Researcher: The target is an inorganic diphosphatase from Bacteroidota, with this sequence: MRKLYTFLFLLLIFSTIACKRENNPKVTMTNYKKLPLRGEQGFNAVIEVPAGTNRKLEIQPDGQFVAEQVQGKARVVDFLPYPGNYGFIPSTLMDEERGGDGDALDVIIIGETVPVGSVQEFIPIAVLKMIDEGENDTKIIGIPADPALRVIRATNFEQFMLEYDAAKRIIETWFVHYQGYGTVQVLGWEDEKSALAEIEKWTL

The starting nanobody is: QVQLVESGGGLVQAGGSLRLSCAASGSTSSIIVMGWYRQAPGKQRELVAAIYGSDFITYADSVKGRFTLSRDNAKNTVYLQMNSLKPEDTAVYYCNVNADENYWGQGTQVTVSS

In silico complex, binder last:
């Protein structure tokens, strides 16, 4: 009786330790914000919120992606799911001294869903500029750098505007409304040259 | 559906110069990015320089100030002017075009003797 109970207790402890070790990322992975600006084929994006999902996940200093908490509850967007893979461009900071919101530059990549924590390479085709509660809120719009992953044929803003205007309006309307009423003012859309200039401007 | 013609590689003494050329033909209206990569023996392929659209150019840190990328848009041709060459620049240089697909040149050898 006692020896069997001790054996089962040790098994439970090993299970717990194994699970804990698997959840502890290496030091390099805890620095997602310090990953290189570029990969082999394009700019890097660290994906926090996969396409088709509603949980607002954010990278933490320990390398975990954790749901933002609002009043002790995990934040779930009460609206349509994210219309693309959403995250940030590593090695960027929109510092408040220059009119930024204090966070890394945001990007949405038009494509099929990828796992949370993916480092997806992209090419910018546009930028959406907004004011959200009095702060600048800039969204880079990208396509996958790998052509095999692309779901739209547009490769620049002119094509996006002319051939995919409905997709452009969907993305704009989504960002204007996903948080509810009256906090977002659209300043406008700018082309891929402006998107590249925004990335350069905010590069650390 | 994009064809790439590379030229300009060869052997040069340290401190010398070479100019690489890559001409794209075929379905060129979809070209987003043109540039050069290099791969030394036993190393990963690395970006050397790329031009996005007409005038946004990025360089690897190791070549800034020595290499200049330019593009002739009418000919869909990129040029890599390589000055002040060093033995560590020795590699196979590949033209890359990102368009409807990724297109890679066959590679051209650049050898810099000490």
């Amino acid at each position: 009786m006692r020896k069997l109970y001790t054996f089962l207790f040790l098994l439970l402890i090993f299970s717990t330790i194994a699970c804990k070790r698997e959840n502890n990322p290496k030091v390099t992975m805890t620095n997602y914000k310090k990953l290189p600006l570029r990969g082999e084929q394009g700019f890097n994006a660290v994906i926090e919120v996969p396409a088709g999902t509603n949980r607002k996940l954010e990278i933490q200093p320990d390398g975990q992606f954790v749901a933002e908490q609002v009043q002790g509850k995990a934040r779930v967007v009460d609206f349509l799911p994210y219309p693309g893979n959403y995250g940030f461009i590593p090695s960027t900071l929109m510092d408040e001294e220059r009119g930024g919101d204090g966070d890394a530059l945001d990007v949405i990549i038009i494509g099929e869903t990828v796992p949370v924590g993916s480092v997806q390479e992209f090419i910018p085709i546009a930028v959406l500029k907004m004011i959200d509660e009095g702060e600048n809120d800039t969204k880079i719009i990208g396509i996958p750098a790998d052509p095999a992953l692309r779901v739209i044929r547009a490769t620049n803003f002119e094509q996006f505007m002319l051939e995919y205007d409905a997709a452009k309006r969907i993305i704009e309307t989504w960002f204007v409304h996903y948080q509810g009423y009256g906090t977002v003012q659209v300043l406008g859309w700018e082309d891929e040259k402006s998107a590249l200039a925004e990335i350069e401007k905010w590069t650390l | 559906q994009v064809q790439l013609v590379e030229s300009g590689g060869g052997l040069v003494q340290a401190g010398g110069s070479l100019r690489l050329s890559c001409a794209a033909s075929g379905s060129t209206s979809s070209i987003i990015v043109m540039g050069w990569y290099r791969q030394a023996p036993g190393k990963q392929r690395e970006l050397v320089a790329a031009i996005y659209g007409s005038d946004f150019i990025t360089y690897a840190d190791s070549v800034k100030g020595r290499f200049t990328l330019s593009r002739d848009n009418a000919k869909n041709t990129v040029y890599l002017q390589m000055n002040s060459l060093k033995p560590e620049d020795t590699a196979v240089y590949y033209c890359n075009v990102n368009a409807d697909e990724n297109y890679w040149g066959q590679g051209t050898q650049v050898t810099v003797s000490s």

Modeller: The structures and binding effects described here, however plausible, are computed rather than measured.

Researcher: Can Tyr52His + Asn98Leu be regarded as beneficial for engagement of the target?

Modeller: No, it is predicted to be detrimental. In the parent sequence, meaning the best design so far, Tyr52 of the binder's CDR2 loop hydrogen-bonds to target Arg38 and lies against that residue, Phe43 and Leu196. Asn98 of CDR3 hydrogen-bonds to the target's Arg150 and Ala145 backbone. Histidine offers a smaller ring, and leucine's side chain cannot form hydrogen bonds. Either could matter, but the variant has no reliable modelled position, and neither mutation is kept.

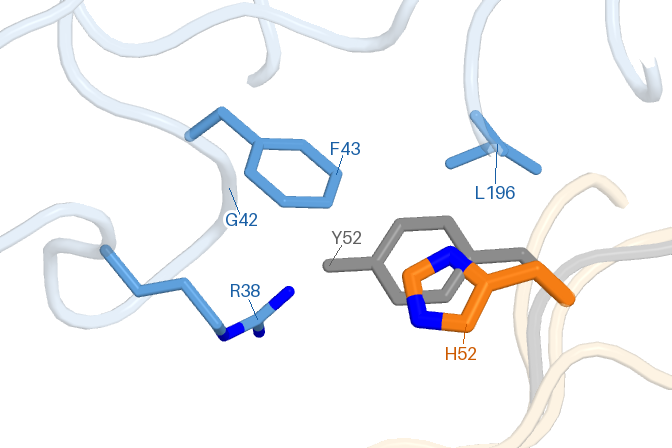
Tyr52His laid onto the parent's pose, with the old side chain gray, the new one orange, and target Arg38, Gly42, Phe43 and Leu196 blue. Here and below, any dashes link polar atoms that lie close in one sampled model; only those that persist from model to model count as bonds in the text.

Researcher: Would one anticipate the Asn102Phe variant to bind less well than the parent sequence?

Modeller: No, better binding is predicted. Asn102, in CDR3, only grazes target Gln41, Ala145 and Pro147, whereas phenylalanine rests against Gln41, Asp146 and Pro147. Aromatic rings pair well with proline, which probably helps here. Binder Tyr52 also gains contact with target Ile123. The mutation is carried forward.

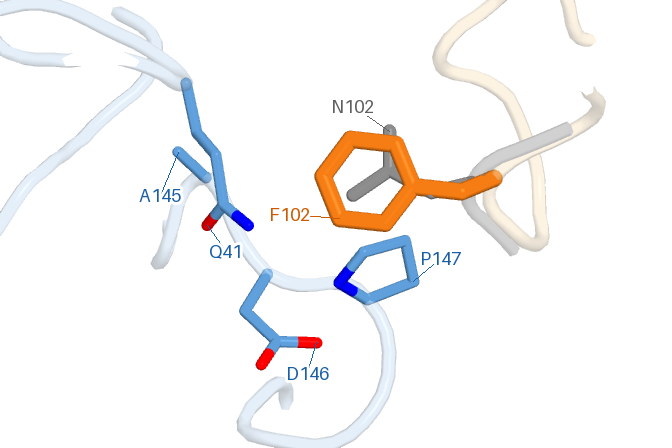
Asn102Phe beside target Gln41, Ala145, Asp146 and Pro147.

Researcher: Is Phe56Val likely to be harmful to binding?

Modeller: Yes, it is predicted to be very harmful. Phe56, in CDR2, lies against target Phe43, Leu196 and Glu200. Valine is also hydrophobic, but presumably too short to cover this largely nonpolar patch. The variant cannot be placed with confidence, and Phe56 stays.

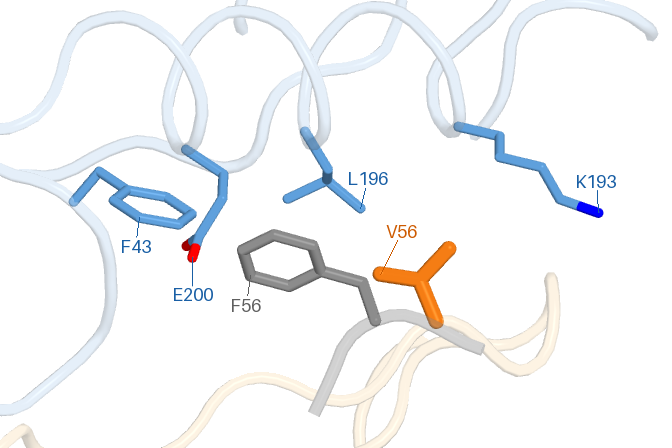
Phe56Val with target Phe43, Lys193, Leu196 and Glu200.

Researcher: Can Thr58Tyr be regarded as beneficial?

Modeller: No, it is computed to be detrimental. Thr58, in CDR2, touches target Arg38 and hydrogen-bonds to it. Tyrosine carries its hydroxyl much farther out, on a bulky ring that may not fit there. Its own contacts are uncertain, and threonine is retained.

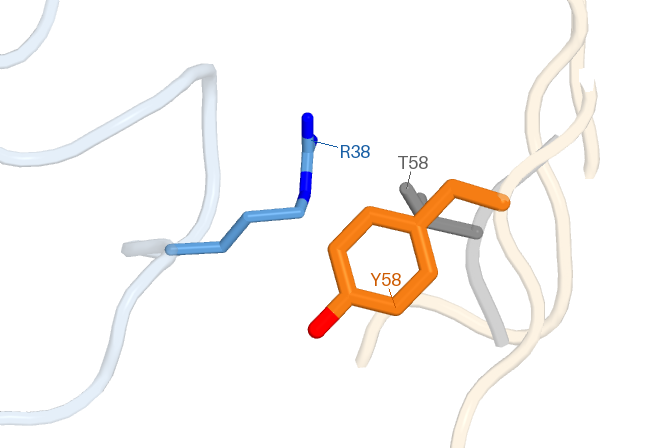
Thr58Tyr next to target Arg38.

Researcher: Would one expect the Ala99Ser variant to bind less well?

Modeller: No, better binding is expected. Both residues hydrogen-bond to target Arg150 through the CDR3 backbone, so the local contacts do not explain the gain. Elsewhere, the backbone of binder Ser30 gains a hydrogen bond to target Thr155, perhaps through a small shift in how the loops sit. Ser99 joins Phe102 in the parent sequence.

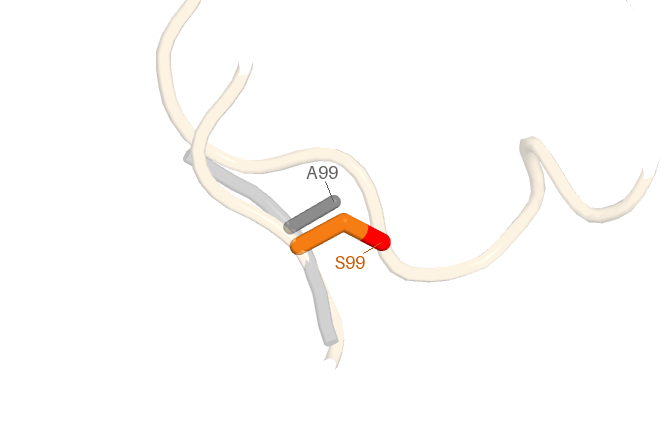
Ala99Ser, with no target residue near enough to draw.

Researcher: Is Ser29Phe likely to harm binding?

Modeller: Yes, harm is predicted. Ser29, in CDR1, just brushes target Gln159, and phenylalanine finds no lasting contact at all. The neighbouring backbone bond from binder Ser30 to target Thr155 also disappears, suggesting that the ring disturbs the loop and offers nothing in return. Ser29 stays.

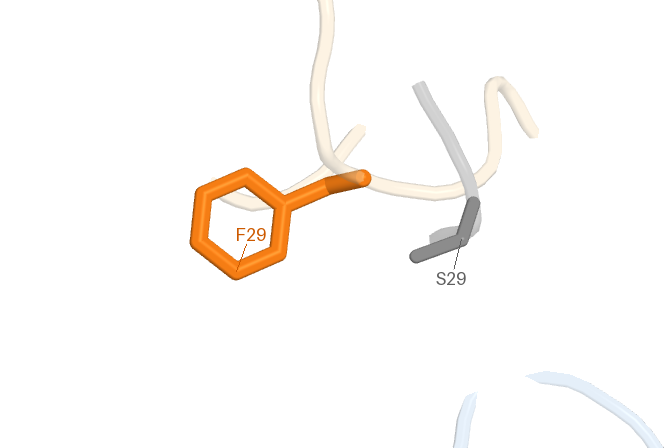
Ser29Phe, with no target residue within drawing distance.

Researcher: Can Asp55Gln + Glu101Phe be considered beneficial for engaging the target?

Modeller: No, the pair is predicted to be strongly detrimental. Asp55, in CDR2, forms a salt bridge with target Lys193, which neutral glutamine cannot reproduce. Glu101, in CDR3, only skims target Pro147. The lost charge pair is a plausible cause, but the variant's placement is unreliable and the two effects cannot be separated. Both mutations are dropped.

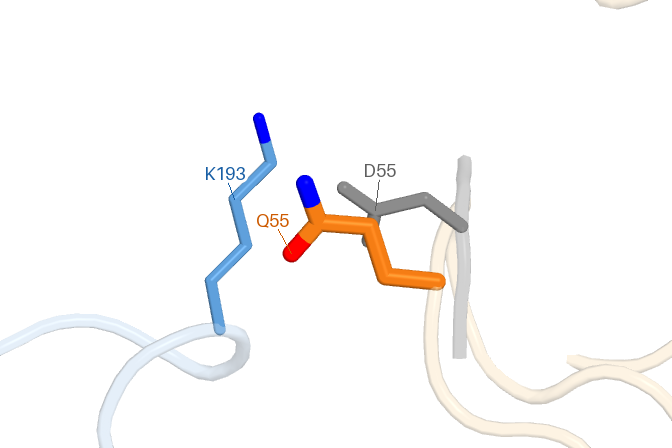
Asp55Gln beside target Lys193.

Researcher: Would one anticipate weaker binding from Asp100Gly than from the parent sequence?

Modeller: Yes, much weaker binding is anticipated. Binder Asp100 hardly reaches target Pro147, so its contacts do not account for this. Glycine makes a backbone more flexible and might loosen CDR3, though there is no dependable model of the complex to confirm that. Asp100 remains.

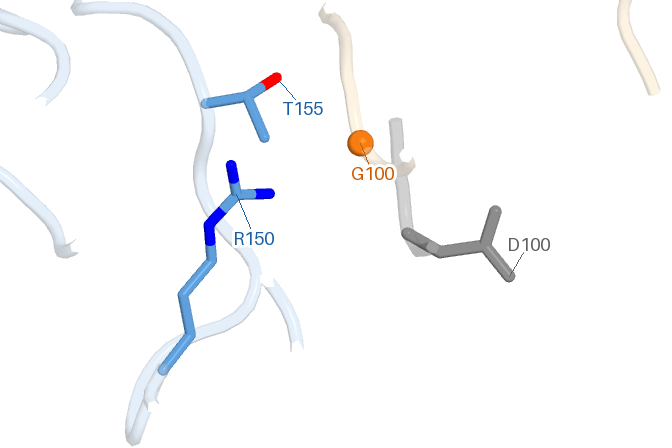
Asp100Gly with target Arg150 and Thr155.

Researcher: Is Ser29His + Phe102His likely to be harmful?

Modeller: Yes, it is modelled as very harmful, with no trustworthy binding position. Binder Ser29 has only a glancing contact with target Gln159, while binder Phe102 sits against target Gln41, Asp146 and Pro147. The smaller, more polar histidine may suit that surface poorly, or a ring at position 29 may again disturb CDR1. Neither mutation is adopted.

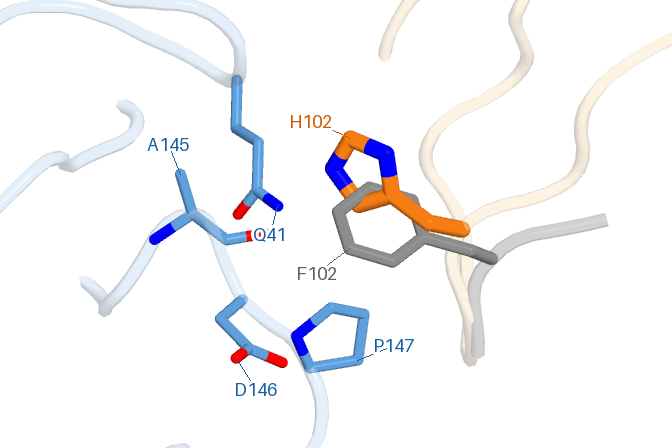
Phe102His with target Gln41, Ala145, Asp146 and Pro147.

Researcher: Can Ser99Gln be regarded as beneficial?

Modeller: No, it is predicted to be highly detrimental. Glutamine keeps the backbone bond to target Arg150, but two other backbone hydrogen bonds vanish: binder Ser30 to target Thr155, and binder Leu47 to target Glu40. Since both alanine and serine fare better, the longer side chain may shift the nanobody's seating. Ser99 is kept.

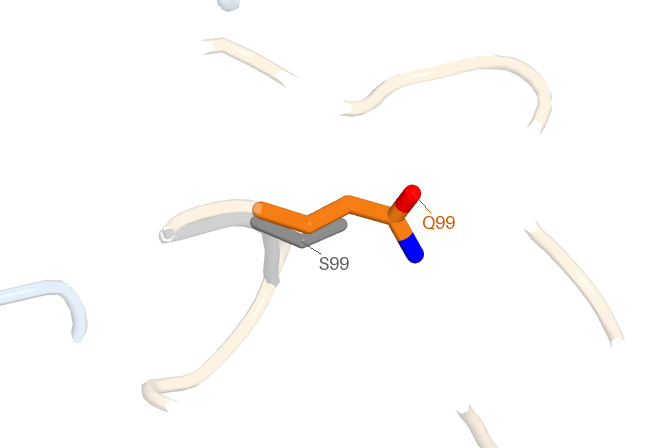
Ser99Gln, with no target residue close enough to show.

Researcher: Would one anticipate the Ser30Tyr + Ile32Ser variant to bind less well than the parent sequence?

Modeller: No, far better binding is predicted. In CDR1, Tyr30 keeps the backbone bond to target Thr155, settles against target Arg153, Thr155 and Gln159, and hydrogen-bonds to target Glu163. Tyrosine suits such a polar surface, since its ring can lie along side chains while its hydroxyl reaches a carboxylate. Binder Ser32 touches target Ile123 and Thr155, as isoleucine does. In addition, binder Ser29 gains a backbone hydrogen bond to target Gln159, and binder Tyr52 meets target Gly42. The new contacts cluster around the tyrosine, but neither mutation appears alone, so the credit belongs to the pair. Both are carried forward.

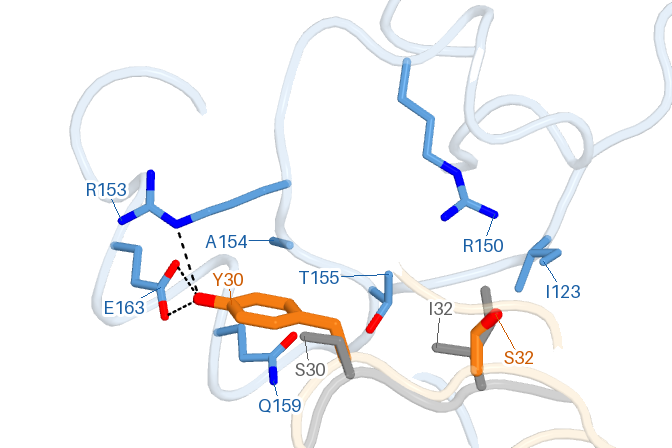
Ser30Tyr + Ile32Ser among target Ile123, Arg153, Thr155, Gln159 and Glu163.

Researcher: Is Glu101Asn likely to be harmful to binding?

Modeller: Yes, a large loss is predicted. Old and new residues alike make only faint contact with target Pro147, so the contacts leave this unexplained. Glutamate's charge or its influence on the shape of CDR3 might matter. Glu101 stays.

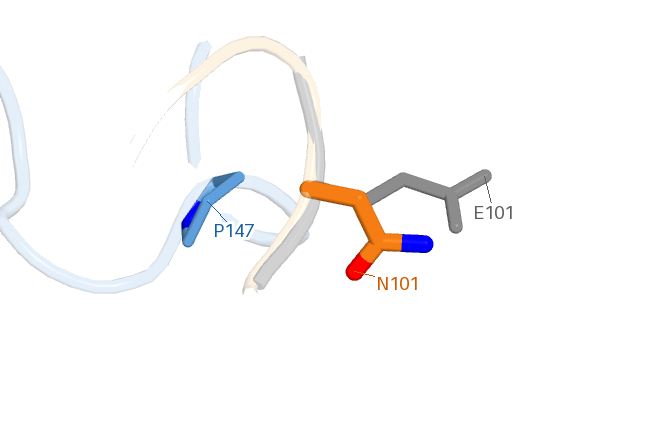
Glu101Asn near target Pro147.

Researcher: Can Thr58Gln + Glu101Asp be regarded as beneficial?

Modeller: No, it is computed to be strongly detrimental. In the current parent sequence, binder Thr58 rests against target Arg38, and binder Glu101 still grazes target Pro147. Glutamine lengthens the first side chain, while aspartate shortens the second and preserves its charge. Either change in reach could be responsible, but the variant's contacts are unresolved. Neither is kept.

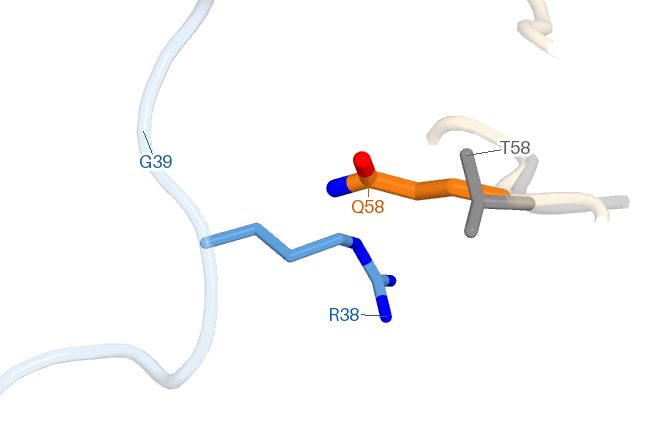
Thr58Gln laid onto the parent's pose, with target Arg38 and Gly39.

Researcher: Would one anticipate Phe56Val to weaken binding in this newer parent sequence?

Modeller: Yes, much weaker binding is again anticipated, with no reliable placement. The added CDR1 contacts apparently cannot make up for removing the ring that covers target Phe43, Leu196 and Glu200. The binder keeps Phe56.

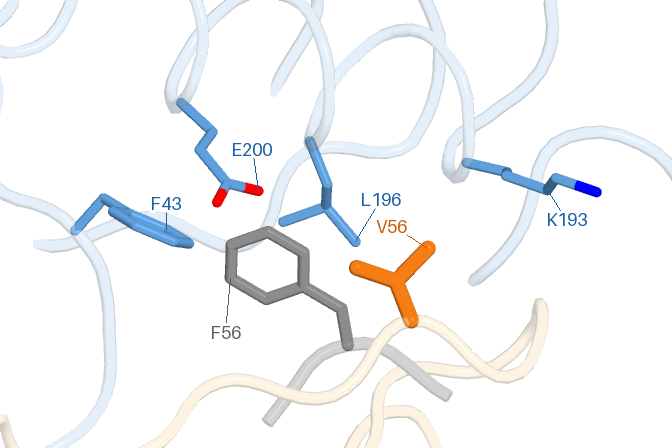
Phe56Val in the newer parent sequence, with target Phe43, Lys193, Leu196 and Glu200.

Researcher: Is Thr58Gln + Asn98Tyr likely to be harmful?

Modeller: Yes, it is predicted to be very harmful. Binder Thr58 touches target Arg38, and binder Asn98 hydrogen-bonds to the target's Arg150 and Ala145 backbone. Tyrosine may be too large to reproduce those bonds. However, the variant's position is uncertain, and Thr58Gln also occurs in another poorly faring pair, so the blame cannot be assigned. The parent sequence is unchanged.

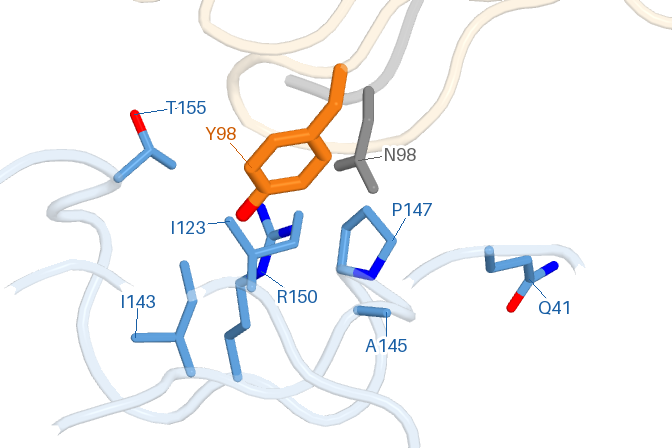
Asn98Tyr laid onto the parent's pose, with target residues including Gln41, Ala145, Pro147 and Arg150.

Researcher: Which design is best overall?

Modeller: The one carrying Ser30Tyr + Ile32Ser + Ala99Ser + Asn102Phe. It is predicted to bind far better than the starting nanobody, and its interface is modelled with confidence. Its sequence is: QVQLVESGGGLVQAGGSLRLSCAASGSTSYISVMGWYRQAPGKQRELVAAIYGSDFITYADSVKGRFTLSRDNAKNTVYLQMNSLKPEDTAVYYCNVNSDEFYWGQGTQVTVSS

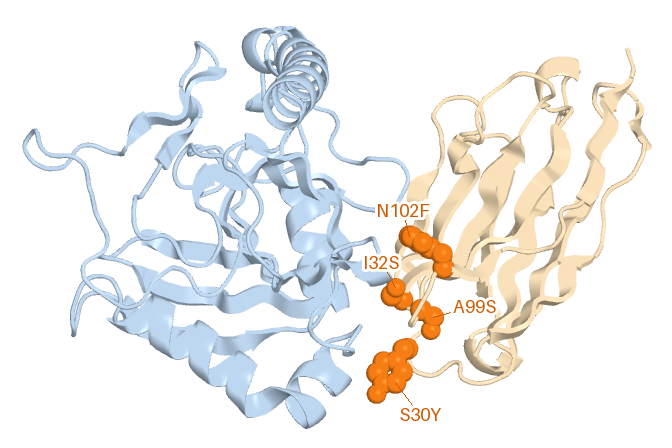
The whole final complex, with the target pale blue, the binder pale orange and the side chains that differ from the start as orange spheres.

Researcher: What does this target want from a binder?

Modeller: The predictions favor aromatic side chains in all three binder loops. In CDR1, that is Tyr30, accompanied by Ser32, across target Arg153, Thr155, Gln159 and Glu163. In CDR2, Tyr52 and Phe56 cover the patch around target Phe43 and Leu196. In CDR3, Phe102 meets target Pro147.

Around these, they favor compact polar residues on the binder: Asp55 opposite target Lys193, Thr58 against target Arg38, and Asn98 and Ser99 at target Arg150. The framework's Tyr37 and Leu47 add hydrogen bonds to target Glu40. Support for binder positions 52, 55 and 98 is less direct, since they change only in paired mutations.

The predictions argue against shrinking binder Phe56 to valine, or putting large side chains at positions 29, 58 or 99. They also favor keeping the binder's acidic Asp100 and Glu101, even though both scarcely touch the target.